Editing a minibinder against a phage head-closure protein

The target is a head-closure protein from unclassified Caudoviricetes.

Target sequence: MADQFDYAKTRATVERLLKKFGAAGTVYERAETGGTDALGNALPDTTGKAIAGFITPLLPYSTSTQLTTYERDNVKAGDMYAYFHSEELVDINMLVDANGSTWRVQSIKSLTSNSGVNVFQKLMLRK

Starting binder: SDNIENMSASQLYLMRELLEFYIEQLKEEIREKRKRGEEVNKEDYREDHEDLKPIIKIVKKQAKRKGLSNFGDLEVDNVFDN

This is the structural model for those sequences.
Amino acid sequence: MADQFDYAKTRATVERLLKKFGAAGTVYERAETGGTDALGNALPDTTGKAIAGFITPLLPYSTSTQLTTYERDNVKAGDMYAYFHSEELVDINMLVDANGSTWRVQSIKSLTSNSGVNVFQKLMLRK
Amino acid sequence: SDNIENMSASQLYLMRELLEFYIEQLKEEIREKRKRGEEVNKEDYREDHEDLKPIIKIVKKQAKRKGLSNFGDLEVDNVFDN
Repeated sequence: MADQFDYAKTRATVERLLKKFGAAGTVYERAETGGTDALGNALPDTTGKAIAGFITPLLPYSTSTQLTTYERDNVKAGDMYAYFHSEELVDINMLVDANGSTWRVQSIKSLTSNSGVNVFQKLMLRK
Repeated sequence: SDNIENMSASQLYLMRELLEFYIEQLKEEIREKRKRGEEVNKEDYREDHEDLKPIIKIVKKQAKRKGLSNFGDLEVDNVFDN
């Protein structure tokens, strides 16, 4: 049997690694007010999706050794990246609070098995 | 089980990037301890080595099998070097 990669074991290891040099963090959707319907009735507010996990400090793109085609074509001055470990997958346009600012997820690269085990995601972040 | 499979080239490079980040963080922590005059106890890093070595080994092996470059310097044994 060829040496193969154990995604579940690696997921557990990555969790330990990010706990050491990262911190608990949340990637979330902006909560929105419900507003009113055409008759003036209040609509319920929404609480956006929130994904708890472990996140590294924000890193400058000068330290990234492997850019996706999207990152290469779209990264701008001031953009940062971070590694994020969670059960649920982060989506584009979700938010991260860090370094005194709110950052929007512009792109995502995921290390996920064919069976759907997510080990971590690399998030491109923009103010 | 279903979670044991070969990595794609893209996944290998992504994993390498995370491993490089972690190894650099270990080196920085050790450098900071030495600057403060604190003793660096190698036993405090045993679990880091046990976590990293198997992953580094398989990543390098799969990268070599695919003919990928830039995996040769991925190493954790040297974090205590001066």

All structures and binding outcomes here come from computation, and none has been measured.

Q: In the binder's first helix, Glu17 forms a salt bridge with target Lys122 amid hydrogen bonds, Leu18 meets target Val14, Tyr83 and Phe120, and Gln25 touches target Phe21. What do Glu17Ala, Leu18Lys and Gln25Trp do?

A: Predicted binding is greatly reduced, so the start remains the working design. The variant cannot be placed reliably on the target. Removing a charge pair while putting lysine among nonpolar groups is a plausible cause.

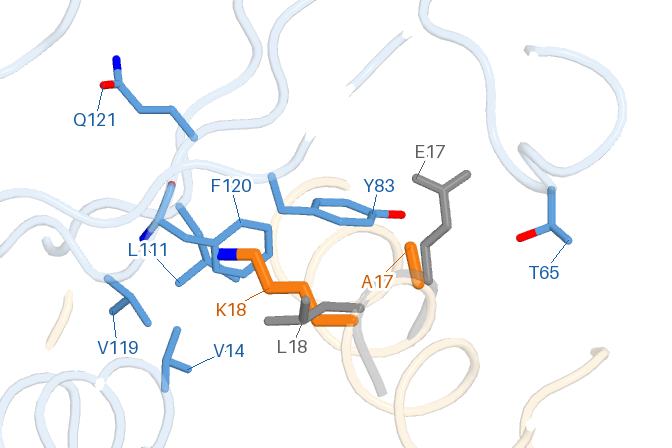
Glu17Ala and Leu18Lys, overlaid on the earlier pose near target Val14, Tyr83 and Phe120, with old side chains gray, new ones orange and target residues blue. Throughout, dashed lines are the polar contacts of just the one model drawn; the text counts only contacts that most of the models share.

Q: Binder Asp2 hydrogen-bonds to target Ser115, Met7 touches target Phe5 and Leu111, and Gln11 hydrogen-bonds to target Tyr7 and Thr112. What about Asp2Tyr, Met7Tyr and Gln11Ile?

A: The variant underperforms badly in silico. Those hydrogen bonds vanish, as does binder Asn3's backbone pairing with target Tyr7, suggesting a loosened N-terminal loop.

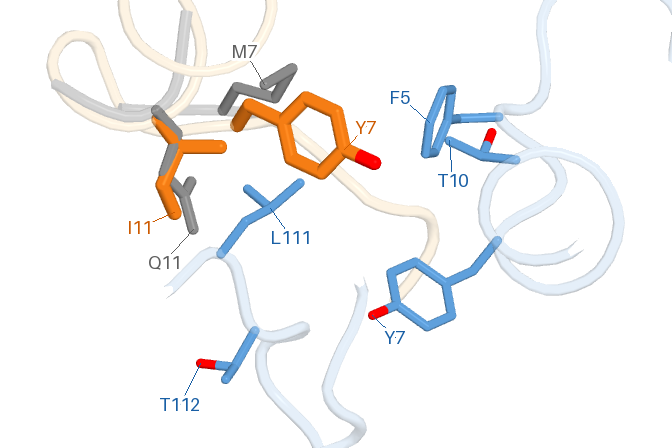
Met7Tyr and Gln11Ile near target Phe5, Tyr7 and Leu111.

Q: Binder Glu5 pairs backbones with target Phe5 and hydrogen-bonds to target Asn114, while Ile55, in the second helix, touches target Thr13. How do Glu5Asp and Ile55Phe fare?

A: The pair is predicted to bind far more weakly. Binder Phe55 adds contacts, but Asp5 touches only target Gln4, and the loop's backbone pairing shifts. Aspartate may be too short here.

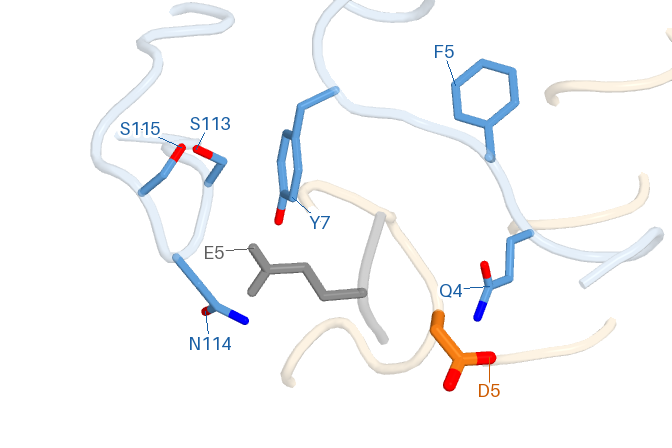
Glu5Asp near target Gln4, Phe5 and Asn114.

Q: Binder Tyr13 rests against target Gln66, and Glu17 bonds to target Ser64, Thr65, Gln66, Tyr83 and Lys122. What follows from Tyr13Phe and Glu17Asp?

A: Predicted binding is essentially unchanged, and the working design stays. Binder Phe13 keeps its contact, while Asp17 bonds only to target Thr65. The contacts don't explain this tolerance, though the retained negative charge might.

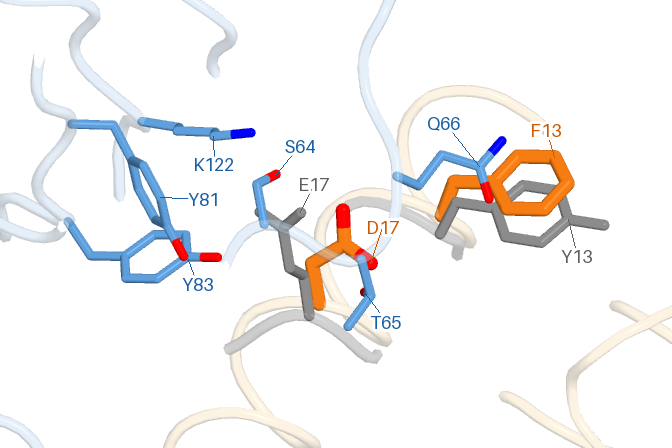
Glu17Asp and Tyr13Phe near target Thr65, Gln66 and Lys122.

Q: Binder Met7 lies against target Phe5 and Leu111, and Arg16 grazes target Thr65 and Gln66. What happens with Met7Tyr and Arg16Asn?

A: Predicted binding is reduced. The tyrosine adds contact with target Tyr7, but binder Asn3 and Glu5 lose their backbone pairing. The ring may crowd the loop, which also lost pairing in the earlier Met7Tyr trial.

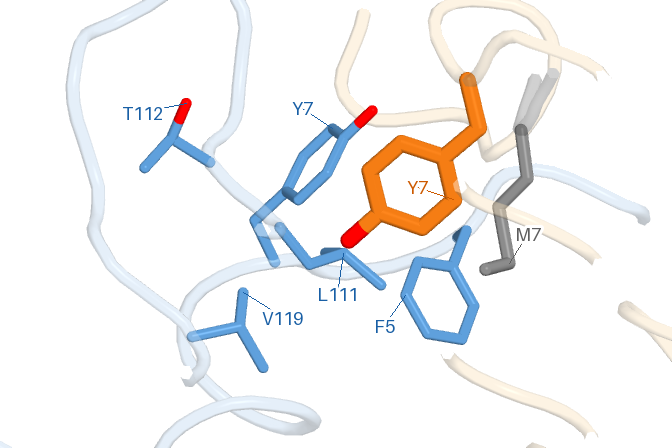
Met7Tyr near target Phe5, Tyr7 and Leu111.

Q: Binder Gln11 hydrogen-bonds to target Tyr7 and Thr112, while Glu17 and Lys61 form salt bridges with target Lys122 and Asp3, respectively. What of Gln11Pro, Glu17Leu and Lys61Phe?

A: This trio underperforms in silico. The new side chains still touch the target, but those polar bonds are gone. Nonpolar contact seems a poor substitute, and proline may also strain the helix.

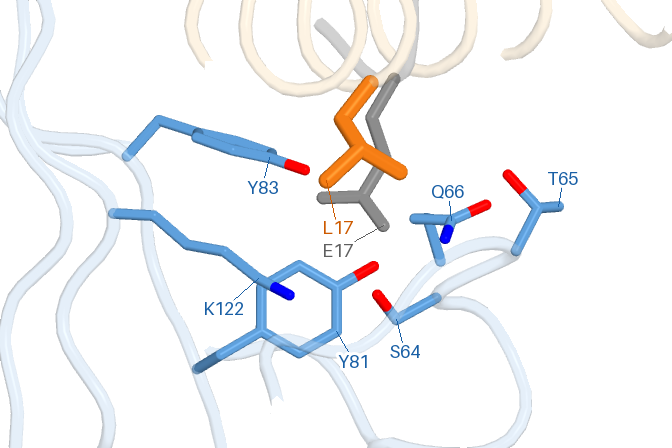
Glu17Leu near target Thr65, Tyr83 and Lys122.

Q: Binder Glu17 pairs with target Lys122, and Ile58 covers target Asp3, Gln4 and Phe5. What do Glu17Asn and Ile58Glu bring?

A: The variant is predicted to bind more weakly. Binder Asn17 bonds to target Thr65, as aspartate did, but lacks the charge. Binder Glu58 keeps only target Phe5 and may be repelled by target Asp3, so either edit could be responsible.

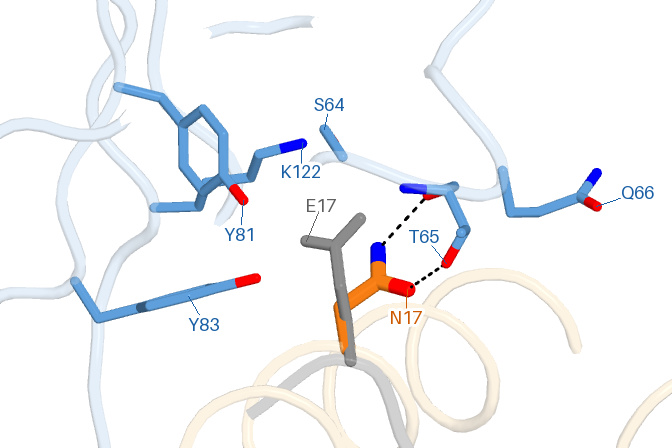
Glu17Asn near target Thr65, Tyr83 and Lys122.

Q: Binder Leu14 sits against the target's strands at Lys109, Ser110, Leu111, Phe120 and Lys122, and Gln25 touches target Phe21. How about Leu14Arg and Gln25His?

A: Predicted binding is sharply reduced. Binder His25 keeps its partner, but Arg14 loses target Leu111, and binder Gln11 loses its hydrogen bonds. A positive charge probably fits poorly among the target's lysines.

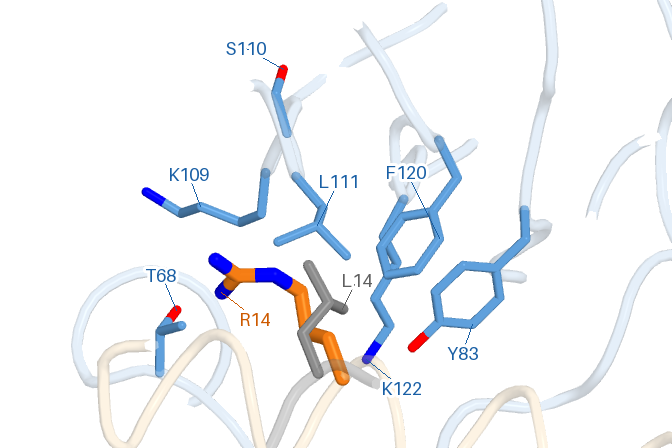
Leu14Arg near target Lys109, Leu111, Phe120 and Lys122.

Q: Binder Lys61 forms a salt bridge with target Asp3, which binder Arg65 only brushes. What comes of Lys61Trp and Arg65Gln?

A: The pair performs about the same in silico and is not kept. Binder Gln65 makes no lasting contact, but Trp61 hydrogen-bonds to target Asp3, perhaps compensating for the salt bridge.

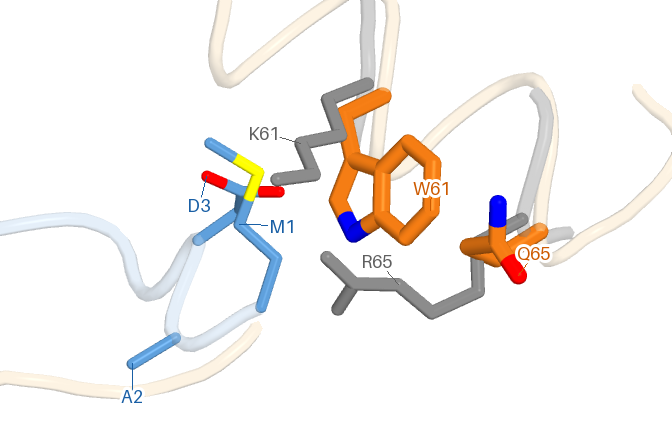
Lys61Trp and Arg65Gln near target Asp3.

Q: Binder Asn3 pairs backbones with target Tyr7 and hydrogen-bonds to target Ser115, while Ser69 has no regular partner. What do Asn3Asp and Ser69Lys change?

A: Predicted binding holds level, so the working design stands. Binder Asp3 keeps both interactions and adds target Ser113, probably because it resembles asparagine in shape. Binder Lys69 stays unengaged.

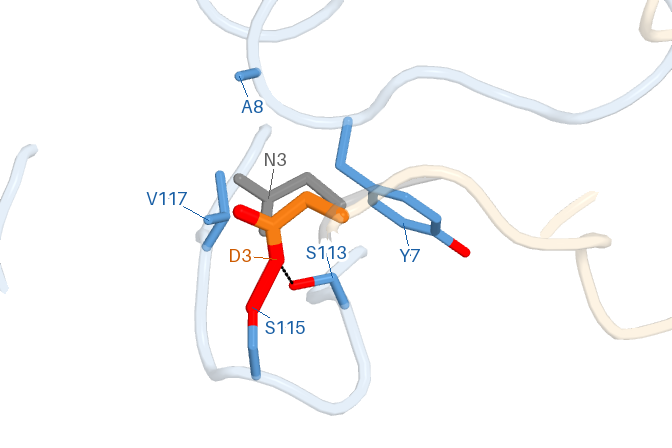
Asn3Asp near target Tyr7, Ser113 and Ser115.

Q: Binder Arg16 skims target Thr65 and Gln66, and Lys57 makes no consistent contact. What results from Arg16Asp and Lys57Arg?

A: The pair outperforms in silico and becomes the working design. Binder Asp16 hydrogen-bonds to target Gln66, and nearby Glu17 and Glu20 gain contact, while Arg57 just grazes target Ala2. A better fit along this polar target loop may explain it, though neither edit is tested alone.

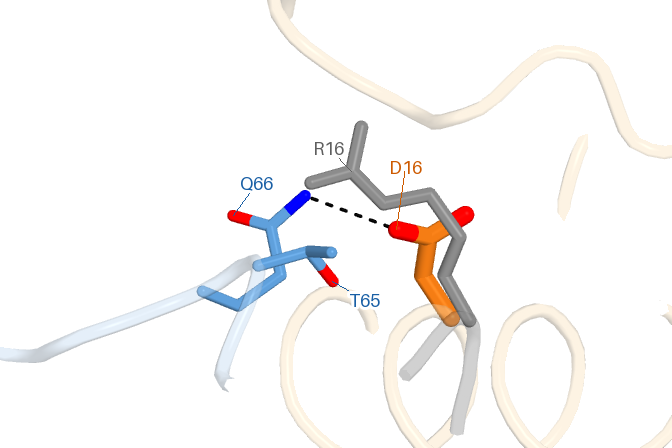
Arg16Asp near target Thr65 and Gln66.

Q: Binder Asp16 and Glu20 hydrogen-bond to target Gln66 and Thr65, respectively, and Ile55 touches target Thr10 and Thr13. How do Asp16Ile, Glu20Val and Ile55Leu compare?

A: Predicted binding is reduced. Both hydrogen bonds disappear, and binder Leu55 trades target Thr13 for Phe5. The target's polar loop likely gains little from nonpolar neighbors.

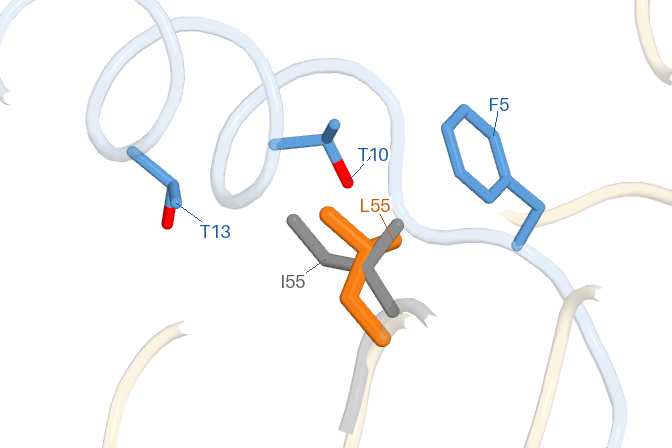
Ile55Leu near target Phe5, Thr10 and Thr13.

Q: Binder Ile4 touches target Gln4 and Asp6, Met7 now touches only target Phe5, and Glu47 has no stable partner. What about Ile4Leu, Met7Leu and Glu47Gln?

A: Predicted binding is about unchanged, and none is kept from this trial. Binder Leu4 adds a backbone hydrogen bond to target Gln4, Leu7 reaches target Tyr7, and Gln47 meets target Arg16. Losses elsewhere may offset these gains.

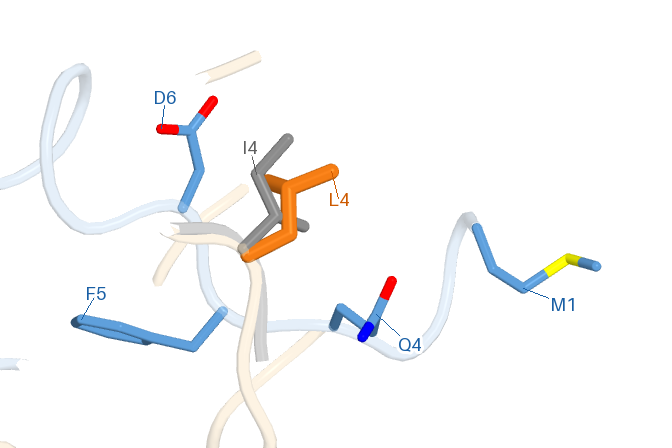
Ile4Leu near target Gln4 and Asp6.

Q: Binder Glu47 is unengaged, and Ile58 leans on target Phe5. What happens with Glu47Gln and Ile58Val?

A: The variant roughly ties in silico and is set aside. Binder Gln47 brushes target Arg16, and Val58 still reaches target Phe5, so a smaller nonpolar side chain seems sufficient.

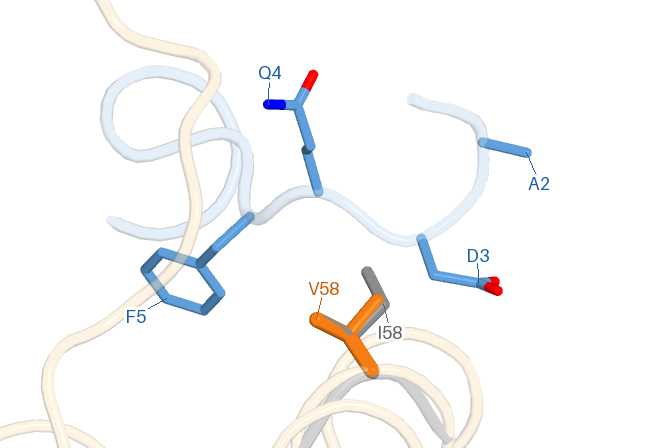
Ile58Val near target Asp3 and Phe5.

Q: Binder Asn3 pairs backbones with target Tyr7, and Ile4 contacts target Gln4 and Asp6. What follows from Asn3Asp and Ile4Leu?

A: There is no clear change in predicted binding, and the working design stays. Those contacts all persist, suggesting that the loop accepts these similarly sized replacements.

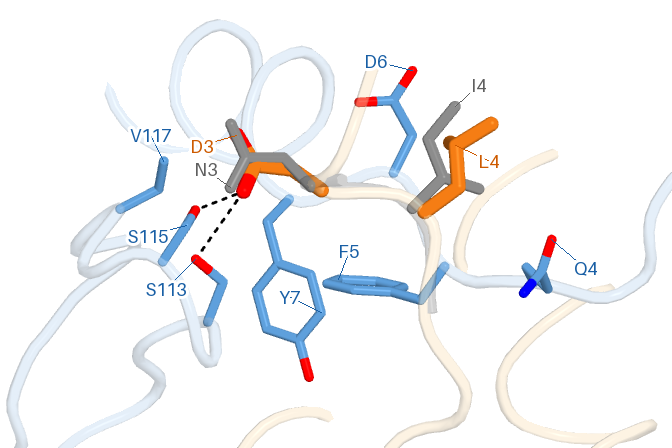
Asn3Asp and Ile4Leu near target Gln4, Asp6 and Tyr7.

Q: Binder Ile4 touches target Gln4 and Asp6, Met7 touches target Phe5, and Tyr22 lies against target Leu17, Lys20 and Phe21. What do Ile4Leu, Met7Leu and Tyr22Phe do?

A: The variant is predicted to bind more tightly and becomes the working design. Binder Phe22 meets target Val14, Leu17, Leu18 and Phe21, a nonpolar patch that should suit a ring without a hydroxyl. The leucines made no net difference alongside Glu47Gln, which points toward Tyr22Phe, although binder Glu47 also gains a salt bridge with target Arg16 here.

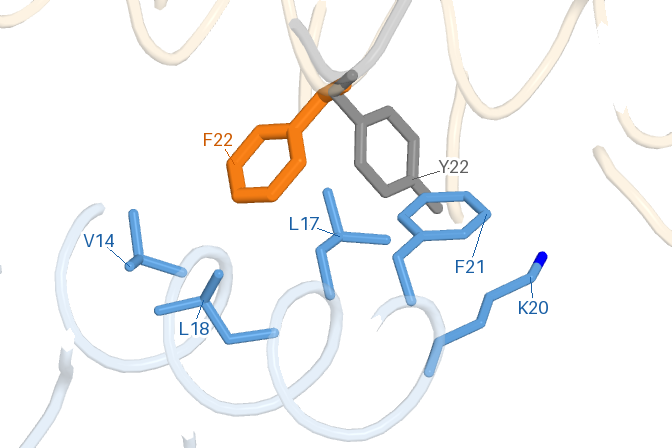
Tyr22Phe near target Val14, Leu17, Leu18 and Phe21.

Q: Binder Asp16 hydrogen-bonds to target Gln66, Glu47 pairs with target Arg16, and Ile58 touches target Asp3 and Phe5. How do Asp16Arg, Glu47Gln and Ile58Val fare?

A: Predicted binding is about the same, so the working design stands. The hydrogen bond and salt bridge both go, while binder Val59 gains contact with target Phe5. Neither bond seems essential, which tempers any credit given to Arg16Asp.

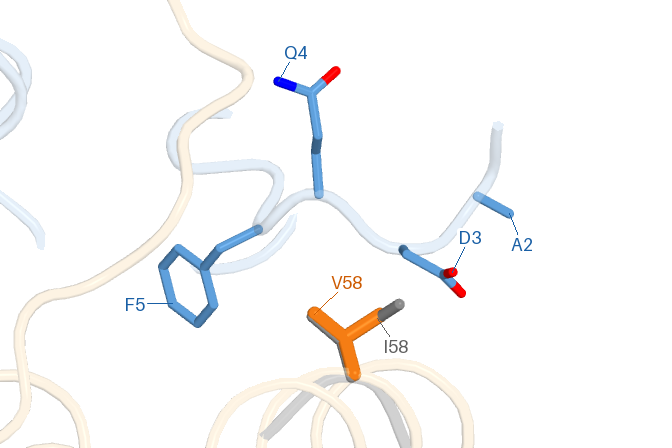
Ile58Val near target Asp3 and Phe5.

The best design overall carries Ile4Leu, Met7Leu, Arg16Asp, Tyr22Phe and Lys57Arg. It is predicted to bind far more tightly than the start, with a confidently modelled interface.

Final binder: SDNLENLSASQLYLMDELLEFFIEQLKEEIREKRKRGEEVNKEDYREDHEDLKPIIRIVKKQAKRKGLSNFGDLEVDNVFDN

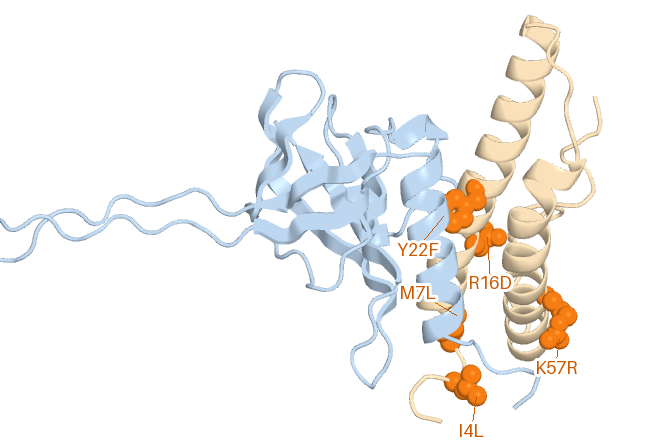
The final complex, with the target pale blue, the binder pale orange and side chains that differ from the start as orange spheres.

What does this target want? With the caveat that edits always came in groups, the predictions favor a nonpolar center: binder Leu14 and Leu18 against target Phe120 and its neighbors, and binder Phe22 against the target helix around Leu17. Beside it, they favor an acidic residue at binder position 17, near target Lys122, and polar partners for target Thr65 and Gln66. They also favor a binder loop whose positions 3 and 5 pair backbones with target Tyr7 and Phe5, supported by Glu5, a flexible nonpolar residue at 7 and Gln11. Binder position 58 accepts isoleucine or valine.

The predictions argue against positive charges at binder positions 14 and 18, an uncharged residue at 17, tyrosine at 7, and changes that disturb the loop's backbone pairing.